# Nanobody variants against a PilZ domain-containing protein

The target was a PilZ domain-containing protein from Methylophaga.

Target sequence: MTGQDYEEKRDFFRMRVNGPVNIKRQDQAEFFHAEGLDLSASGLSLISDETVIEGEILQISIKSHNPELADFVAEAEVVRVQPLDEHPGKFNISVKFTTIY

Starting nanobody (VHH) sequence: DVQLVESGGGLVQAGGSLRLSCAASGFTFSKSNMYWGRQAPGKGREWVSGIGFVLNMTAYASSVKGRFTISRDNAKNTLYLQMNNLKPEDTALYYCARELPGNFGGDWIDIDHWGQGTQVTVSS

Every structure described here, like every gain, loss or lack of effect, is a computational estimate rather than a measurement.

## CDR3 beside target A41

The first variant was P101M, in the binder's CDR3 (numbering is sequential along each chain). The proline only grazed target A41. The mutation was predicted to be harmless but no help, so the starting design remained the parent sequence. The variant could not be placed reliably on the target, leaving the methionine's contacts unknown.

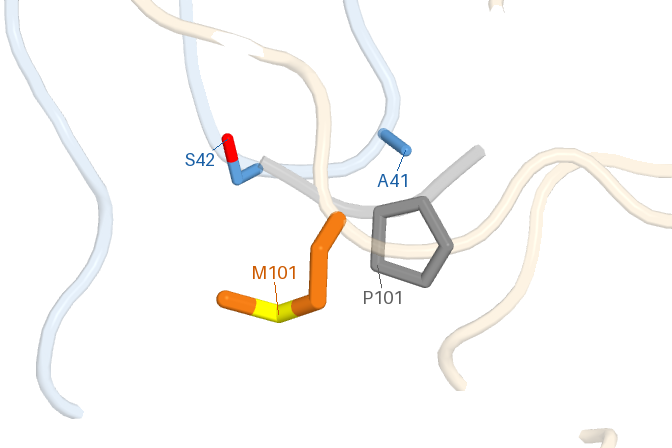
P101M near target A41 and S42, with the old side chain in gray, the new one in orange and target residues in blue. In every panel, a dashed line is a polar contact in that particular model; the text counts only contacts that most of the models share.

## Around target M15 and F72

Y35I in CDR1 was paired with L55G in CDR2. Binder Y35 had rested against target M15, and binder L55 against target I62, S64 and F72. The pair came out behind in the prediction. No dependable pose emerged; both mutations removed nonpolar surface, a plausible cost that could not be divided between them.

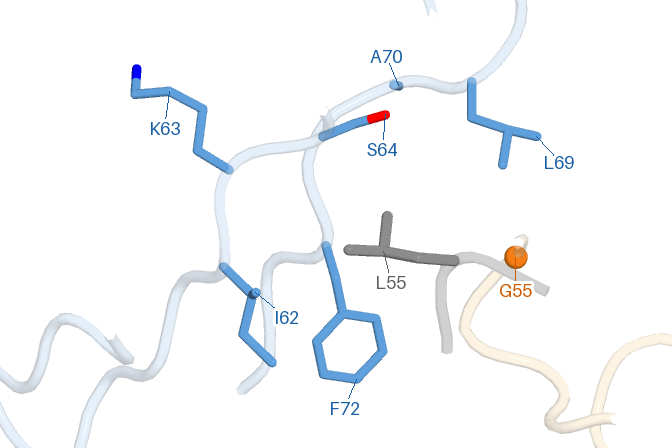
L55G, overlaid on the parent's pose, with target I62, S64, L69 and F72.

G52N and V54A both fell in CDR2, where the glycine brushed target M15 and the valine lay against target L39 and F72. The modelled interaction got weaker, and the binding geometry was uncertain. Alanine may have been too short for that hydrophobic patch, or asparagine too polar or bulky beside the target methionine.

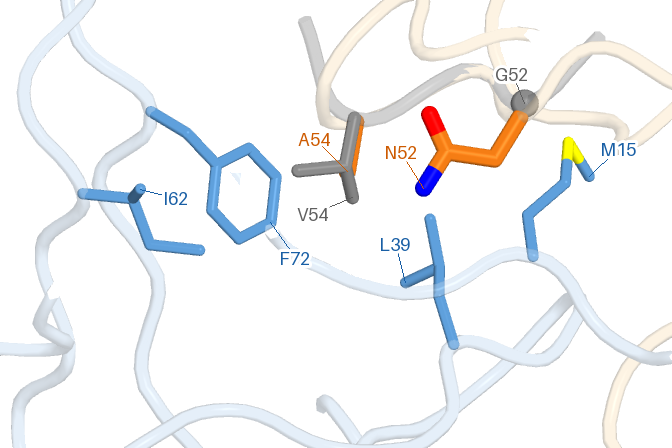
G52N and V54A on the parent's pose, near target M15, L39, I62 and F72.

In CDR1, N33L and Y35R replaced residues that both touched target M15, with the asparagine also hydrogen-bonding to the backbone of target S40. This combination was computed to be unfavorable. It gave no trustworthy structure, but a leucine side chain cannot make that hydrogen bond, and arginine may have put a charge against a nonpolar surface.

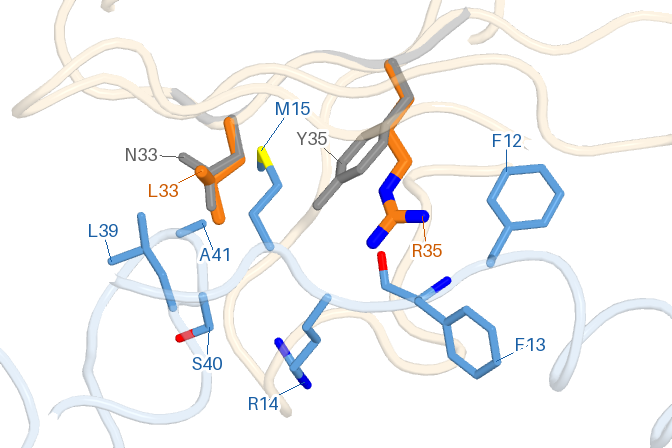
N33L and Y35R superimposed on the parent's pose, with target F13, M15, L39 and S40.

Y35V came with E99S in CDR3. The tyrosine contacted target M15, while the glutamate formed a salt bridge with target R14, lay against target S40 and A41, and hydrogen-bonded to the latter's backbone. The mutations were predicted to be harmful together, so the parent sequence stayed. The pose was unresolved, though the shorter side chains might well have failed to reach their partners.

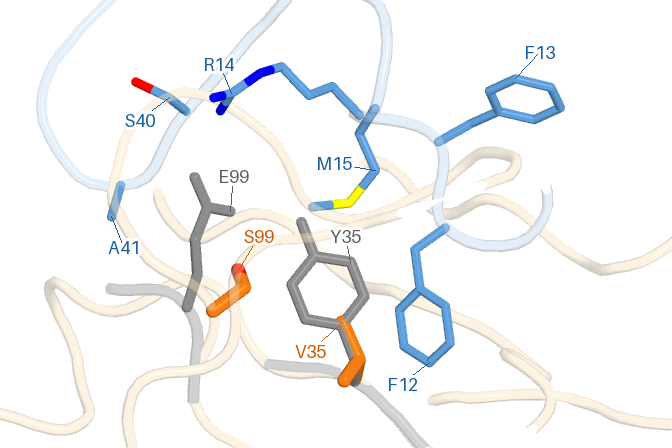
Y35V and E99S on the parent's pose, beside target R14, M15, S40 and A41.

## CDR2 against target V17

M57I changed a CDR2 methionine that sat against target V17. The variant came out far ahead in the prediction and became the parent sequence.

Isoleucine kept that contact while the surrounding interface shifted. Binder A59 met target M15, binder N103 made a backbone-to-backbone hydrogen bond with target S42, and binder D107 formed a salt bridge with target R10. Binder W47 and W108 left target F12, and W108 lost its backbone hydrogen bond to target R14. The stiffer, beta-branched side chain may have seated the nanobody better as a whole.

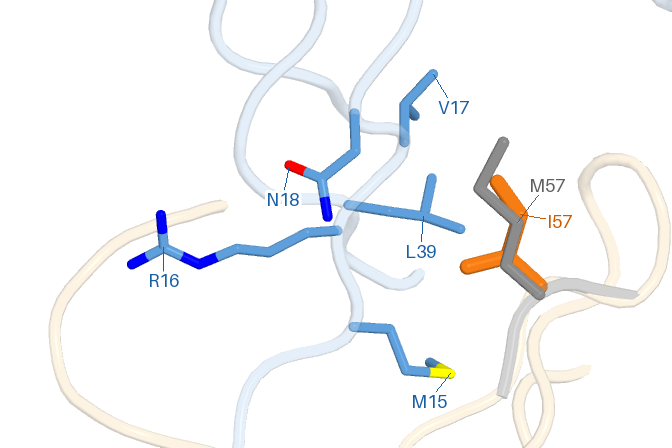
M57I with target M15, V17 and L39.

## The CDR2 tip and the CDR3 loop

L55G was next combined with D107G. The binder's leucine touched target I62, S64, D71 and F72, and its aspartate paired with target R10. The modelled interaction got much weaker, with no reliable pose. Both variants containing L55G had now fallen behind, suggesting that the leucine's packing mattered, although neither tested it alone.

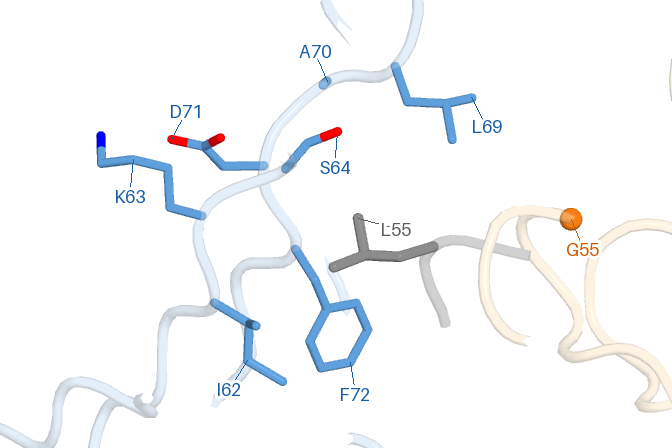
L55G overlaid on the parent's pose, among target I62, S64, D71 and F72.

D112T altered a CDR3 aspartate that had no consistent contact with the target. It was computed to be strongly unfavorable, and the variant's placement was uncertain. The contacts did not explain this; one possibility is that the aspartate helped shape the loop.

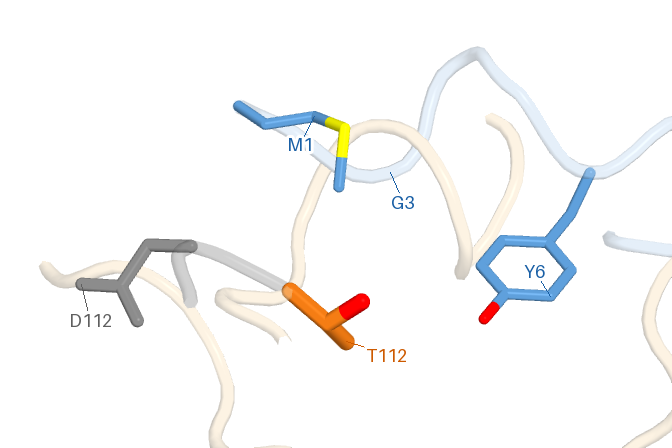
D112T on the parent's pose, with target M1, G3 and Y6.

G102N added a side chain where the CDR3 backbone hydrogen-bonded to target S42. It came out about level in the prediction and was not kept. The hydrogen bond survived, as a backbone contact often can. The salt bridge from binder D107 to target R10 disappeared, hinting that it contributed little.

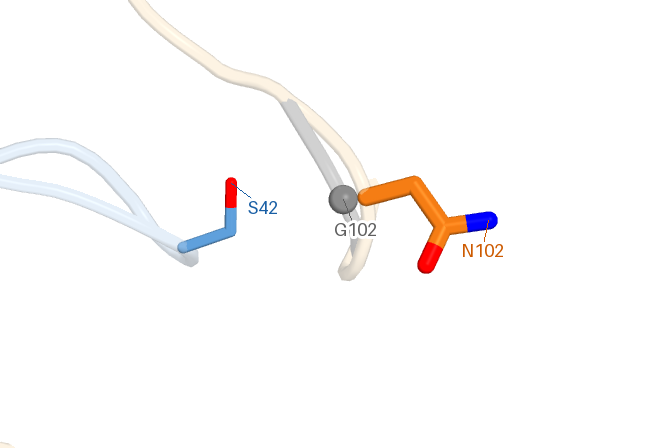
G102N next to target S42.

F104I and D107L changed CDR3 together. The phenylalanine had spread across target G43, V79, S94, V95 and K96, and the aspartate had bridged to target R10. The pair was predicted to be very harmful, and no new contacts could be assigned with confidence. Isoleucine may have fitted the target's strands poorly, or a greasy leucine may have disturbed the loop.

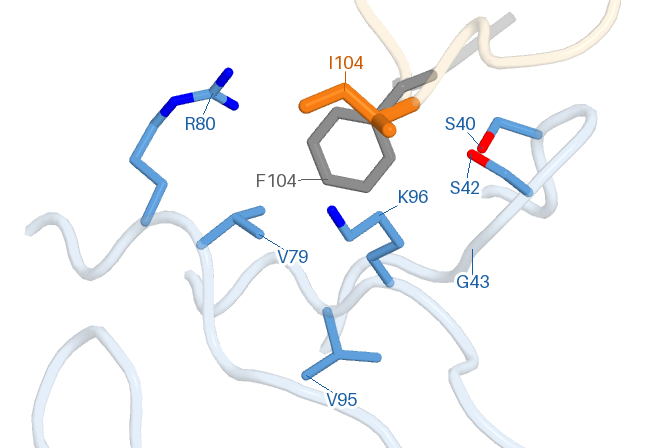
F104I near target G43, V79, V95 and K96.

## Target V17 and the strands around K96

I57R exchanged the CDR2 isoleucine lying on target V17 for arginine. This variant finished far behind in the prediction and lacked a credible pose. Alongside the methionine comparison, it suggested that the site preferred a compact hydrophobic side chain to a long, flexible or charged one.

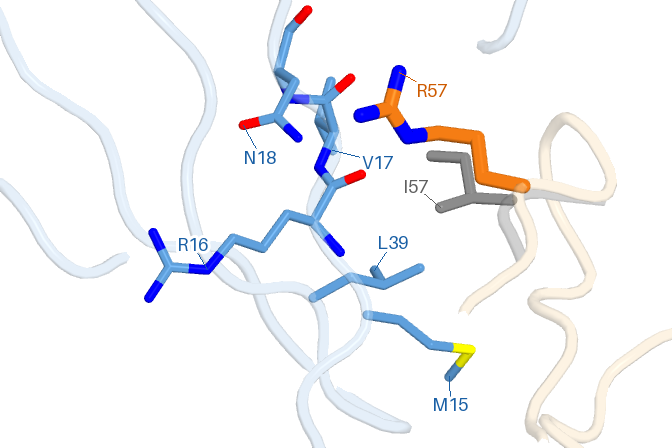
I57R superimposed on the parent's pose, with target M15, R16, V17 and L39.

F104L was tried with W108R. Binder F104 covered the target strands around V79 and K96, while binder W108 leaned on target K9 and R10. The modelled interaction stayed about as strong, and the parent sequence was retained.

The leucine reached only target K96, and the arginine skimmed target E8. Binder F53 gained contact with target L39, and binder N103 gained a backbone hydrogen bond to target A41. These may have offset the losses, which included binder E99's hydrogen bond and binder D107's salt bridge. Neither aromatic ring appeared indispensable.

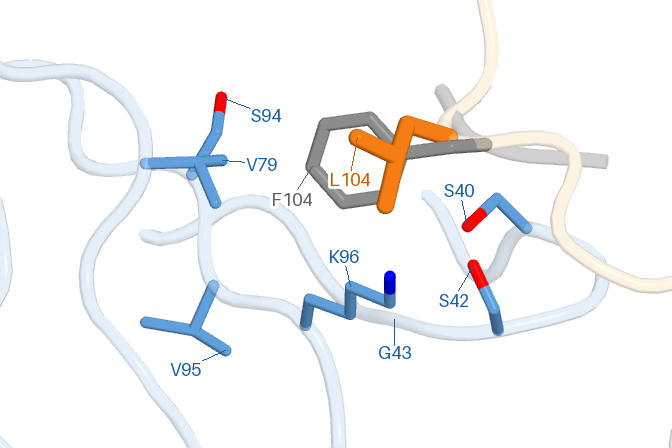
F104L with target G43, V79, S94, V95 and K96.

## CDR2 along target M15, L39 and L69

G52A added a methyl group where the binder's glycine had scarcely reached target M15 and L39. The mutation was computed to be favorable and was carried forward. Alanine settled against both residues, and binder I57 now reached target L39 too, although the D107 salt bridge to target R10 was lost. The methyl probably filled a small hydrophobic gap, which the asparagine tried earlier may have suited less well.

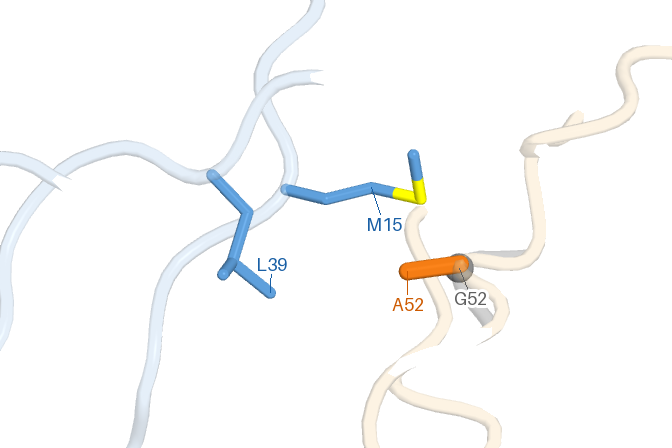
G52A beside target M15 and L39.

N56E put a negative charge on a CDR2 position touching target L69. It was predicted to be harmless, without a gain, and was not adopted. Glutamate made the same contact, so the packing there seemed not to depend on the polar end of the side chain.

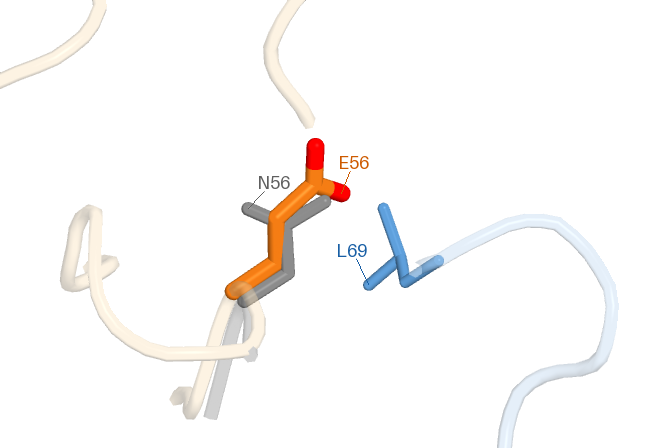
N56E next to target L69.

## CDR1 and CDR3 around target A41 and I100

E99Y replaced the CDR3 glutamate that nestled against target S40 and A41 and hydrogen-bonded to the A41 backbone. The modelled interaction became far weaker. With no dependable pose, the reason remained a guess: the large ring may have crowded the target loop while giving up the glutamate's polar contact.

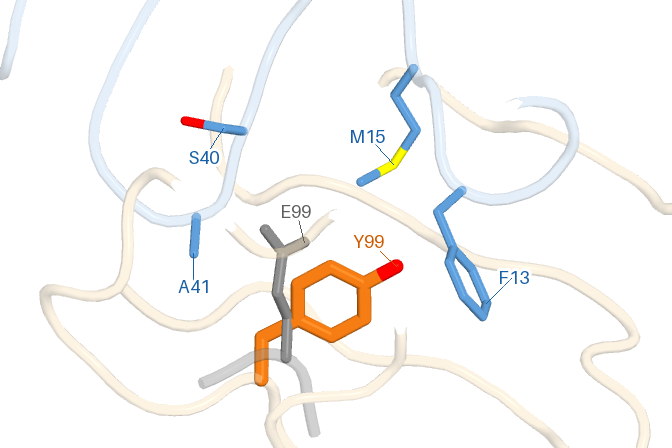
E99Y with target F13, M15, S40 and A41.

K31R in CDR1 was combined with L100A in CDR3. The lysine had no lasting target contact, and the leucine only brushed target A41. Together they were predicted to be helpful, and both entered the parent sequence.

The arginine lay against target I100, the alanine still only brushed target A41, and binder G102 lost its hydrogen bond to target S42. The arginine's new contact was a plausible source of the gain, but trimming the leucine could also have helped.

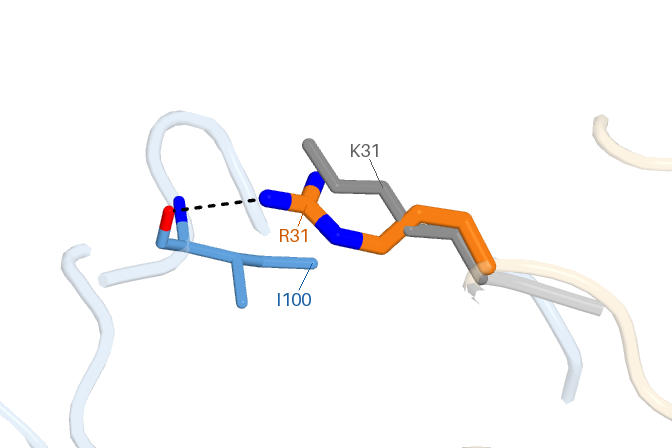
K31R beside target I100.

## The target loop from F13 to M15

Y35R was paired this time with P101A. Binder Y35 rested on target F13 and M15, and binder P101 lightly touched target A41 and S42. The variant came out behind in the prediction. Arginine kept contact with target F13 and hydrogen-bonded to its backbone, but left target M15. Binder E99 also lost its hold on target S40 and A41. Either loss could have mattered, and neither mutation could be blamed alone.

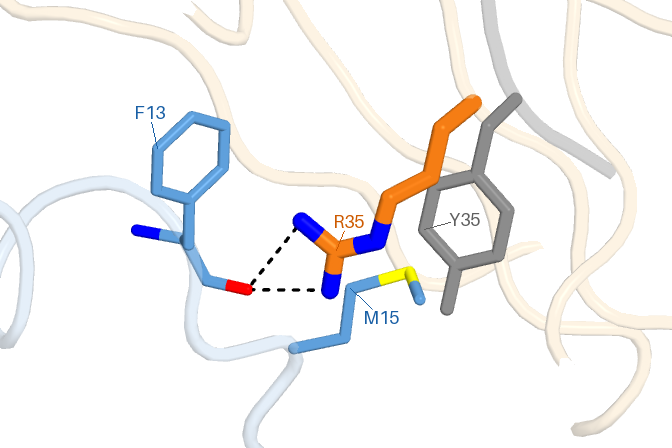
Y35R with target F13 and M15.

Y35Q changed only that tyrosine, the binder's ring against target F13 and M15. It was computed to be highly unfavorable. Glutamine hydrogen-bonded to the backbone of target F13 but packed against neither residue, and binder N103 lost its backbone pairing with target S42. New contacts from binder N33, W47 and I109 to target A41, F12 and R14, respectively, did not compensate. A hydrogen bond was apparently a poor trade for the ring's broad surface.

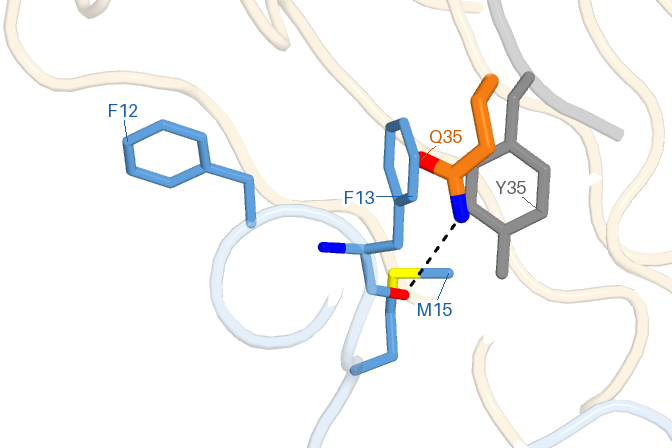
Y35Q near target F12, F13 and M15.

G106Q gave a side chain to a CDR3 glycine that just reached target R14. The effect was computed to be neutral, and the parent sequence stood. The new residue made a backbone hydrogen bond to target R14, but its side chain found no partner, which may explain why little changed.

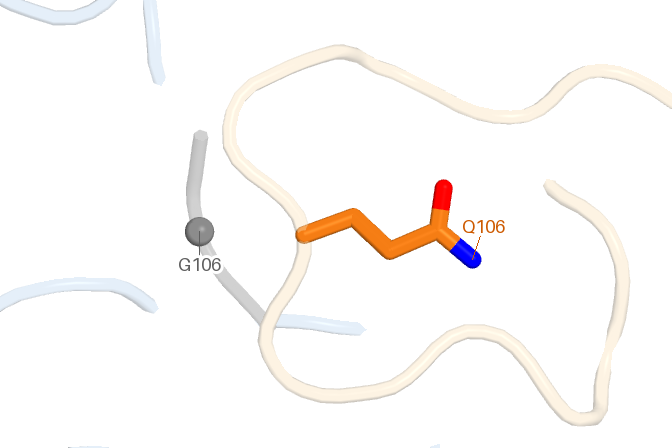
G106Q, with the parent binder overlaid on the variant's pose.

## The whole interface

The best design carried K31R, G52A, M57I and L100A. It came out far ahead of the start in the prediction, with a confidently modelled interface.

Final sequence: DVQLVESGGGLVQAGGSLRLSCAASGFTFSRSNMYWGRQAPGKGREWVSGIAFVLNITAYASSVKGRFTISRDNAKNTLYLQMNNLKPEDTALYYCAREAPGNFGGDWIDIDHWGQGTQVTVSS

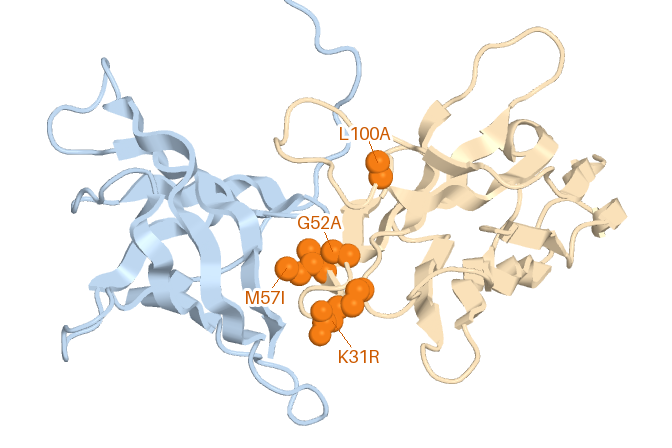
The final complex, with the target in pale blue, the binder in pale orange and side chains that differ from the start as orange spheres.

The predictions favor close nonpolar packing on target M15, V17 and L39. The clearest evidence came from single mutations in the binder, which supported a compact, branched isoleucine at 57, a small alanine at 52, and a tyrosine ring at 35 spanning target F13 and M15. Binder F53, V54 and L55 extended this hydrophobic surface toward target I62, F72 and F97, though F53 was never varied and the others changed only in pairs.

Along target S40 to S42, the predictions favor keeping binder E99, with the backbone hydrogen bonds of binder N103 nearby. They also favor binder R31 and A100 taken together. Binder position 104 accepted phenylalanine or, alongside W108R, leucine, while positions 56, 102 and 106 tolerated the polar replacements tried.

The changes to avoid in the binder, by these estimates, are arginine at 57, a bulky ring at 99, loss of the ring at 35 and probably shorter side chains at 54 and 55. Binder D112 also looks worth preserving, even though it had no steady partner on the target.